Reading the interface between a minibinder and DNA polymerase III subunit chi

The starting design is a helical minibinder of 92 residues, set against the chi subunit of DNA polymerase III from Comamonadaceae. Every structure and binding effect here comes from calculation, not experiment.

Target sequence: MTEVVFHFGVASKQDYTCRLLRKAVASGARLVVLADAAQLEQLDHALWALSPVDFVAHCVAGAPAAVRSRSPVVLVTHTSHVPESRQILVNTTDTVPEGFEQFERMIEVVSSEESDRLLARQRWRHYATHAHPIRKHEVSKGNPTHADDTQTPG

Starting binder: SIEDELELFLASIEKAKSYKELYVAFVEFADKNKLSKSASIEEEIELFKKALAIYERRRRVEEGKPPLSDEELEEIKEEVEENVRRFFERYR

In silico complex, binder last:
């Protein structure tokens, strides 16, 4: 069963996703990032705008096969756009992704905006109803709130 | 020849407008020339670092910044070493 991990309390989905991807790639993960078309374009640009010490090699689904095969991160608007299996799906959208069950883990990136939190709660209920393992990770932001999970990202 | 292809690749880096263009050019060169089979991982790492240094020197000039010295280029190559090595070890 796909494990679902909610990363919530995020101030900027784009900034957080870039940091998340850098860390995941450094650990050798192969990821698919799901975003709507406008957000996907912004993320693609942001990932290439990092410094030479921190850039994250990636491509979009339409990239040549050699480039996609070499890329640790593939940006998509639908999970069916990546035919090869990958370990992690990062969902930045507000819907339950079609095909997420094919991944070992799905990371749900949820902003601090109330509307986004309410939609995420609906997705949470969906995953819980289908008996997926669910974990939470509260992202630190100015408030002195500690996560209920003892693992802290480095 | 592979030497001719390498020269063309490095010339393309002199014209690259983004890290994306550098990355795509490198991967296509590496795939076309079967570098994963014909070169050691160390040779691939050094080539990618050389391409990054060429790109960084030119990008700074285009941004109106002082051109990087040879010493500064070597520092950049040393700073990127861990990230570049990890990339090739995981995704070559």
């Amino acid at each position: 069963m796909t494990e679902v991990v909610f990363h919530f309390g995020v101030a900027s989905k784009q900034d957080y996703t870039c940091r998340l991807l850098r860390k995941a790639v450094a650990s050798g993960a192969r990821l698919v990032v799901l975003a709507d078309a406008a957000q996907l374009e912004q993320l693609d640009h942001a990932l290439w705008a990092l410094s030479p010490v921190d850039f994250v090699a990636h491509c979009v689904a339409g990239a040549p096969a050699a480039v996609r095969s070499r890329s640790p991160v593939v940006l998509v608007t639908h999970t069916s756009h990546v035919p090869e299996s990958r370990q992690i799906l990062v969902n930045t959208t507000d819907t339950v992704p079609e095909g997420f069950e094919q991944f070992e883990r799905m990371i749900e990136v949820v902003s601090s905006e109330e509307s986004d939190r309410l939609l995420a709660r609906q997705r949470w209920r969906h995953y819980a109803t289908h008996a997926h393992p669910i974990r939470k990770h509260e992202v630190s932001k100015g408030n002195p709130t500690h996560a209920d999970d003892t693992q802290t990202p480095g | 020849s592979i030497e001719d292809e390498l020269e063309l690749f490095l010339a393309s880096i002199e014209k690259a407008k983004s890290y994306k263009e550098l990355y795509v050019a490198f991967v296509e060169f590496a795939d076309k020339n079967k570098l994963s089979k014909s070169a050691s991982i160390e040779e691939e790492i050094e080539l990618f670092k050389k391409a990054l240094a060429i790109y960084e020197r030119r990008r700074r000039v285009e941004e109106g910044k002082p051109p990087l010295s040879d010493e500064e280029l070597e520092e950049i190559k040393e700073e990127v070493e861990e990230n570049v090595r990890r990339f090739f070890e995981r995704y070559r």

The binder's second helix lies along the target's Trp48, Ala57 and Val67. Its third helix reaches the target's Phe55 and Arg70, while its fourth helix and tail run from the target's Pro52 and Val53 to the stretch between Val25 and Arg30. Each variant mutates the running best, initially this design, and is compared with it.

V27E replaces a valine in the second helix that rests against the target's Val67 and Arg70. The binder with V27E is predicted to underperform the running best by a wide margin. The model cannot place it on the target with confidence. Although glutamate might seem a good partner for arginine, it probably puts a charge where a small nonpolar group needs to fit.

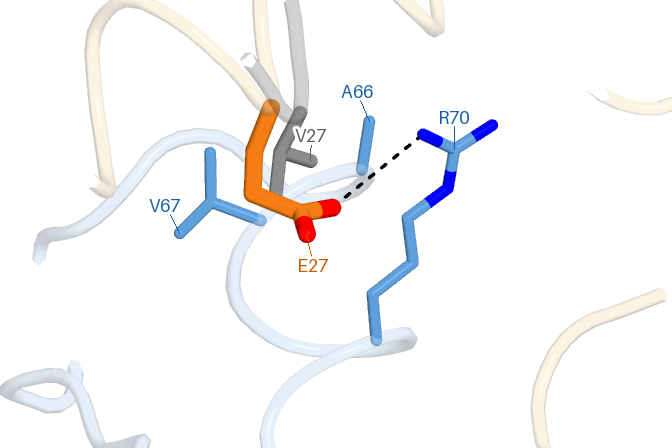
V27E near the target's Ala66, Val67 and Arg70, with the old side chain in gray, the new one in orange and target residues in blue. Each close-up shows one of several predicted models, with close polar atoms joined by dashes; the description keeps to bonds found in a majority of the models.

R86H changes a fourth-helix arginine that leans on the target's Ala26. Our calculations indicate that R86H favors complex formation, and it becomes the running best. Histidine keeps that contact and hydrogen bonds to the backbone of the target's Val25 and Ala26. A compact ring with a hydrogen-bond donor plausibly suits this helix end better than a long, flexible chain.

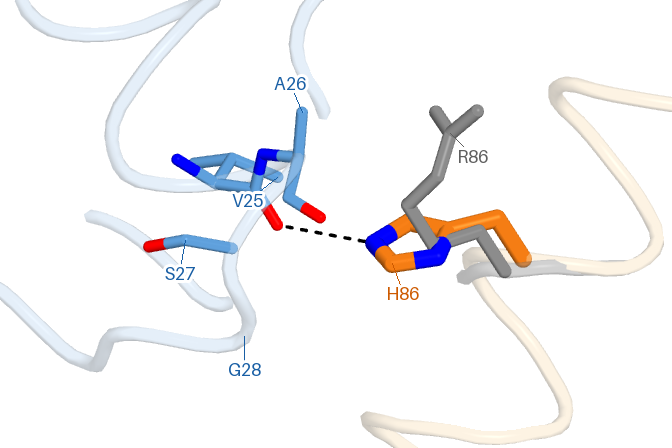
R86H beside the target's Val25, Ala26, Ser27 and Gly28.

Next door, F87W enlarges a ring that sits against the target's Ala57 and Pro72. From what the model says, F87W likely enhances binding, so it joins R86H in the running best. Tryptophan keeps those contacts, reaches the target's Arg70 and hydrogen bonds to its backbone. The indole offers more surface and an NH group that phenylalanine lacks, which may explain the gain.

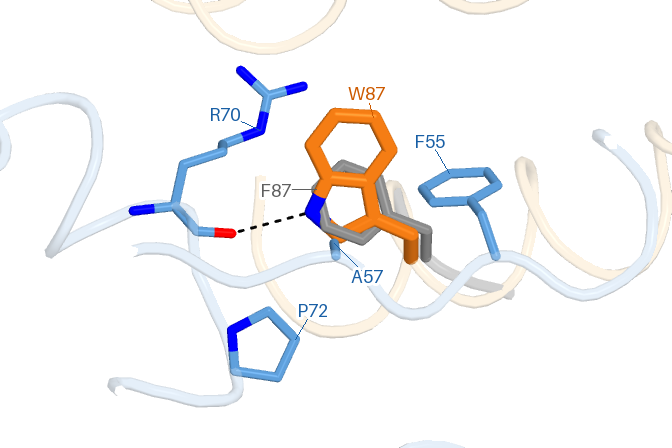
F87W among the target's Phe55, Ala57, Arg70 and Pro72.

E44D shortens the third-helix glutamate that forms a salt bridge with the target's Arg70. The binder with E44D is expected to fall far below the running best. Aspartate makes no lasting contact, and the target's Arg70 pairs with the binder's Asp31 instead, while the binder's Trp87 and Tyr91 lose some of their hold. The charge is unchanged, so reach seems to matter.

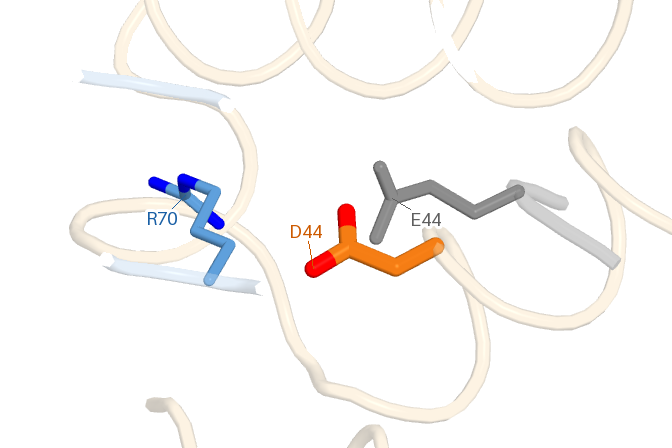
E44D and the target's Arg70.

R90V trims a fourth-helix arginine lying against the target's Gly28. Our calculations indicate that R90V is roughly neutral toward complex formation, and it is not kept. Valine touches the same glycine, suggesting that this contact needs neither length nor charge.

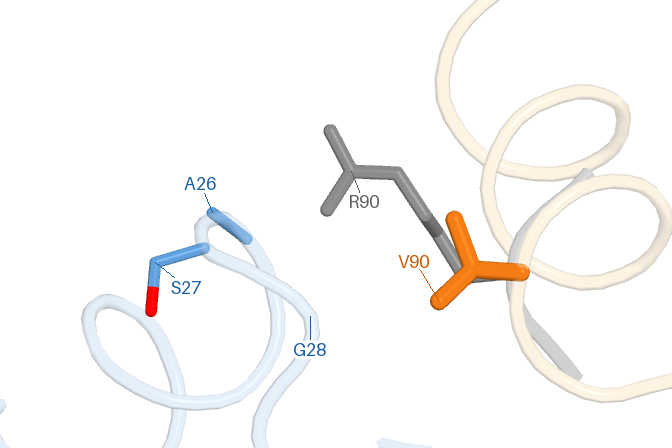
R90V beside the target's Ala26, Ser27 and Gly28.

Y91K replaces a tail tyrosine that nestles among the target's Val25, Gly28, Ala29, Arg30 and Pro72, hydrogen bonding to the backbone there. From what the model says, Y91K likely diminishes binding sharply. Lysine finds no stable partner, and the binder's Trp87 and Arg92 lose their side-on contact with the target's Arg70. A flexible, charged chain is probably a poor substitute for a flat ring in this niche.

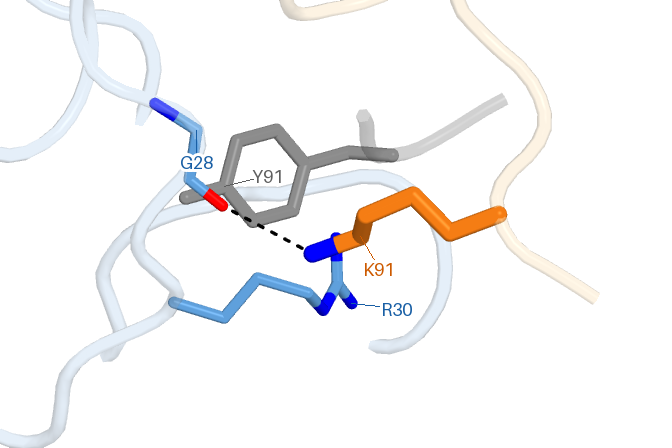
Y91K near the target's Gly28 and Arg30, with the old binder overlaid on the new pose.

E56T/E79Q alters two binder glutamates: Glu56 grazes the target's Pro52, and Glu79 rests on the target's Val53. The binder with E56T/E79Q is predicted to roughly match the running best, which stays in place. Threonine loses touch with the target, while glutamine keeps the valine contact. Neither charge looks essential, though opposing effects could cancel.

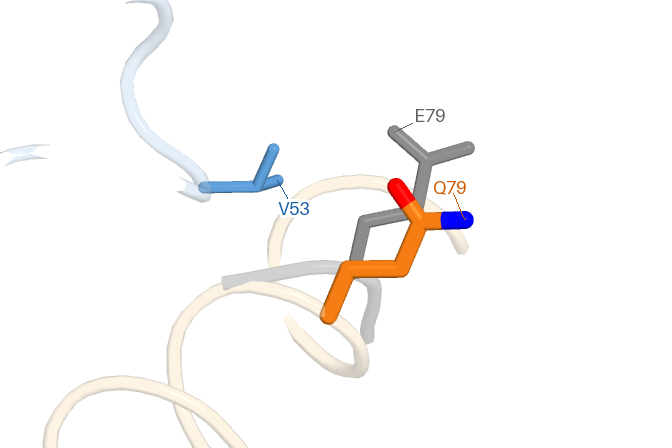
E79Q next to the target's Val53.

I76D swaps a fourth-helix isoleucine that only brushes the target's Val53. Our calculations indicate that I76D disfavors complex formation. Aspartate has no consistent contact with the target. So faint a lost contact hardly explains the drop; aspartate may also weaken the helix or sit poorly beside a nonpolar patch.

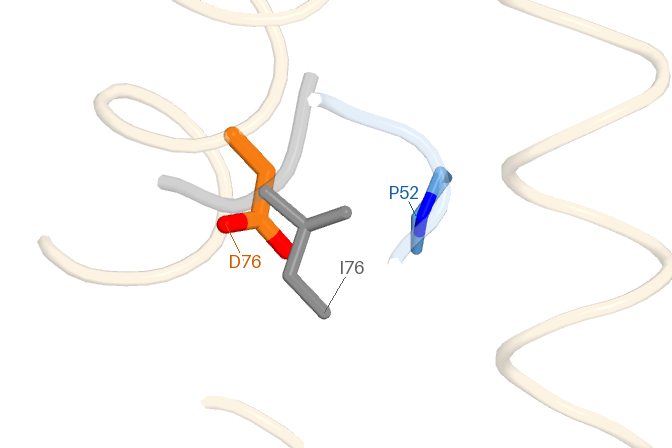
I76D near the target's Pro52.

K20R changes a second-helix lysine that forms a salt bridge with the target's Asp44 and lies against its Trp48. From what the model says, K20R likely has little effect on binding, and it is set aside. Arginine reproduces both interactions, so the two side chains appear interchangeable here.

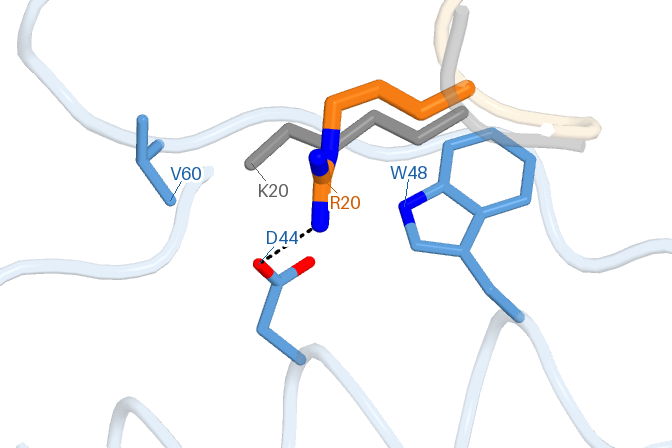
K20R with the target's Asp44, Trp48 and Val60.

K20Q removes the charge from that same lysine, the partner of the target's Asp44 and Trp48. The binder with K20Q is computed to perform about as well as the running best, so lysine stays. The salt bridge disappears, but glutamine still lies on the target's Trp48 and hydrogen bonds to it and to the backbone of the target's His58. The position seems to accept a long polar side chain, charged or not.

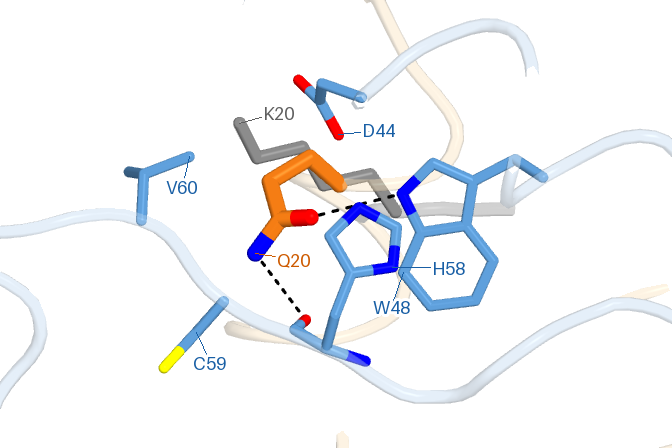
K20Q with the target's Asp44, Trp48, His58, Cys59 and Val60.

N83Y/R90W puts two large rings on the fourth helix, where Asn83 skims the target's loop from Pro52 to Phe55 and Arg90 meets the target's Gly28. Our calculations indicate that the pair disfavors complex formation. Tyrosine reaches the target's Arg22, Val25, Phe55 and Ala57 backbone, and tryptophan covers the target's Arg30 and Arg70 through Pro72. Meanwhile the binder's Trp87 and Tyr91 give up some contacts. The new rings may crowd their neighbors, but neither can be blamed alone.

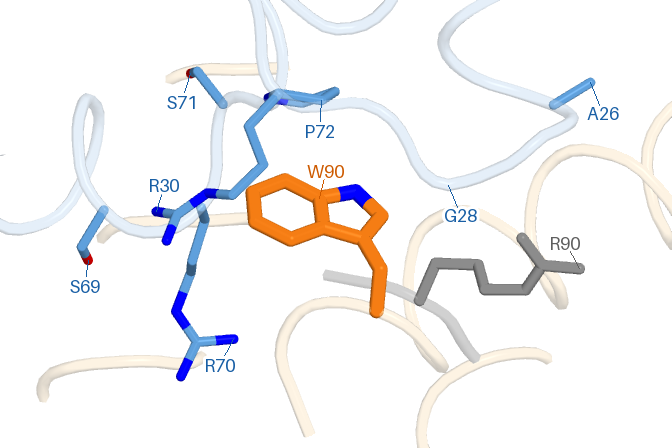
R90W with the target's Ala26, Gly28, Arg30 and Ser69 through Pro72.

Y91R returns to the tyrosine tucked between the target's Val25, Arg30 and Pro72. From what the model says, Y91R likely weakens binding greatly. Arginine leaves the niche and lies against the target's Arg70, bringing positive charges together. As with lysine, losing the ring is the probable cause, perhaps compounded by repulsion.

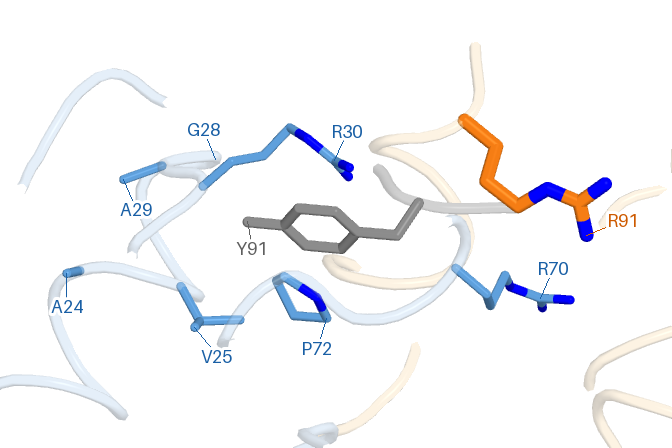
Y91R with the target's Ala24, Val25, Gly28, Ala29, Arg30, Arg70 and Pro72.

Y23M replaces a second-helix tyrosine that contacts the target's Trp48 and Ala57 and hydrogen bonds to its Ser71. The binder with Y23M is predicted to trail the running best badly. No reliable bound arrangement emerges. Methionine is hydrophobic but has neither ring nor hydroxyl, and either loss could be responsible.

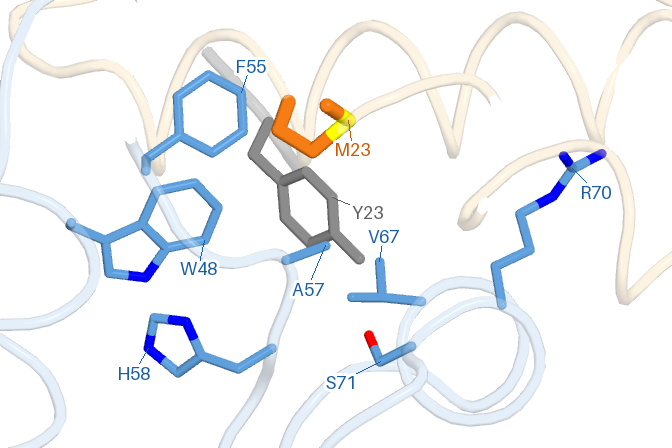
Y23M with the target's Trp48, Phe55, Ala57, His58, Val67, Arg70 and Ser71.

E44Q keeps the length of the glutamate paired with the target's Arg70 but removes its charge. Our calculations indicate that E44Q disfavors complex formation, though less severely than E44D. Glutamine makes only glancing contact with the arginine. Together, the two variants suggest that this position needs both charge and reach.

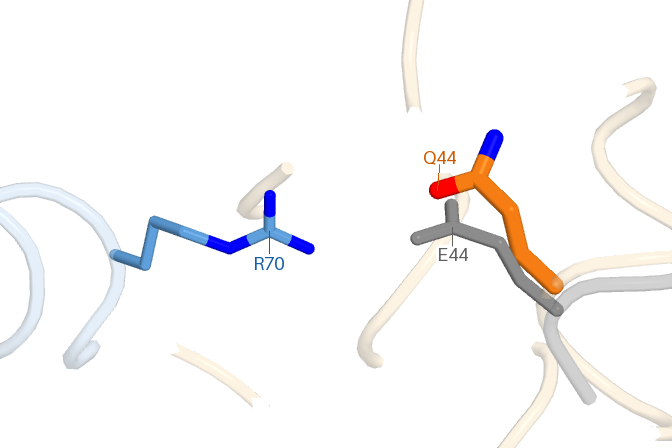
E44Q and the target's Arg70.

E28D/E44D shortens two binder glutamates: Glu28, which lightly touches the target's Pro64 and Val67, and Glu44, the partner of the target's Arg70. From what the model says, the pair likely diminishes binding steeply. The binder's placement becomes uncertain. E44D alone already brings a large drop, so little can be concluded about E28D.

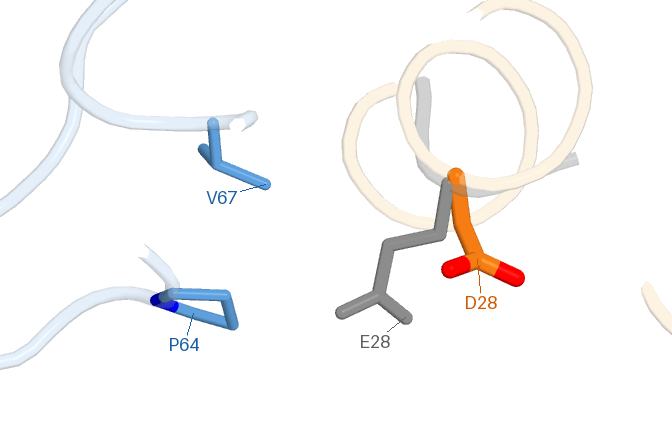
E28D near the target's Pro64 and Val67.

R92D reverses the charge of the binder's terminal arginine, which lies against the target's Arg70 despite their like charges. The binder with R92D is expected to do far worse than the running best. Aspartate does not settle on the target, and the binder's Tyr91 loses its hydrogen bonds to the backbone of the target's Val25 and Gly28. Arginines can stack on each other, and such a contact may help position the tail.

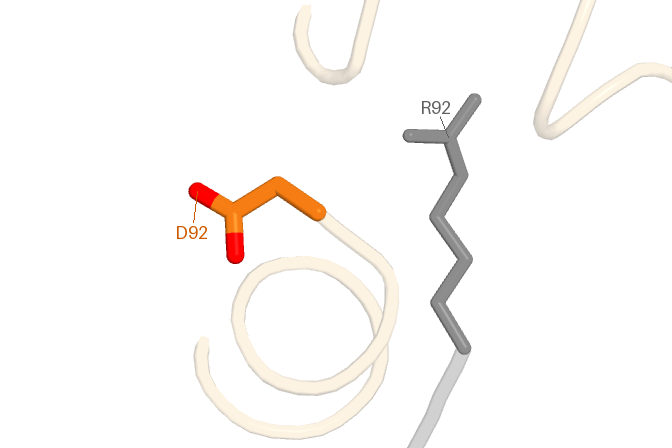
R92D, with the old binder overlaid on the new pose and no target residue close enough to draw.

V80I/Y91F enlarges a fourth-helix valine touching the target's Pro52 and Val53, and removes the hydroxyl from the tyrosine bonded to the backbone of the target's Val25, Gly28 and Ala29. Our calculations indicate that V80I/Y91F favors complex formation, making it the running best. Isoleucine contacts the target's Val53 and Phe55. Phenylalanine gives up the hydroxyl's bonds but fills the same niche, and its backbone still bonds to the target's Arg70. The ring thus appears to matter more than the hydroxyl, although the gain cannot be assigned to either mutation alone.

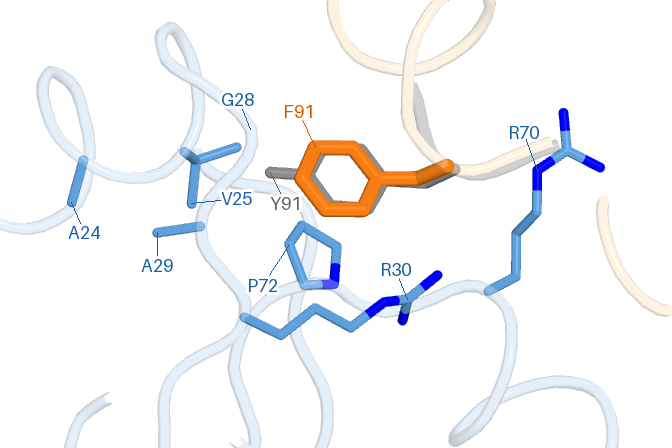
Y91F with the target's Ala24, Val25, Gly28, Ala29, Arg30, Arg70 and Pro72.

The best design overall carries V80I/R86H/F87W/Y91F. It is predicted to bind far better than the starting design, and its interface is modelled with confidence.

Final binder: SIEDELELFLASIEKAKSYKELYVAFVEFADKNKLSKSASIEEEIELFKKALAIYERRRRVEEGKPPLSDEELEEIKEEIEENVRHWFERFR

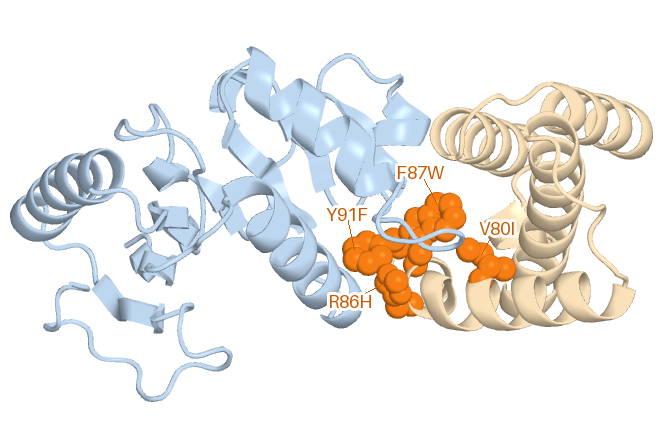
The final complex, with the target in pale blue, the binder in pale orange and side chains that differ from the start as orange spheres.

For this target, the predictions favor a binder that combines aromatic contacts with a well-placed salt bridge. They favor tyrosine at binder position 23 by the target's Trp48 and Ser71, tryptophan at 87 by the target's Ala57 and Arg70, and an aromatic ring at 91 between the target's Val25 and Pro72. The target's Arg70 is best served by a small nonpolar residue at binder position 27, a full-length glutamate at 44 and arginine at 92. Histidine suits position 86, where it can meet the target's backbone, and isoleucine at 80 fits beside the target's Val53 and Phe55 in the best design.

Binder position 20 tolerates several long polar side chains, position 90 accepts valine, and 56 and 79 can shed their charges together. The predictions argue against acidic residues at 27, 76 and 92, basic residues at 91, methionine at 23, a shortened or neutralized Glu44, and bulky rings at 83 and 90 together.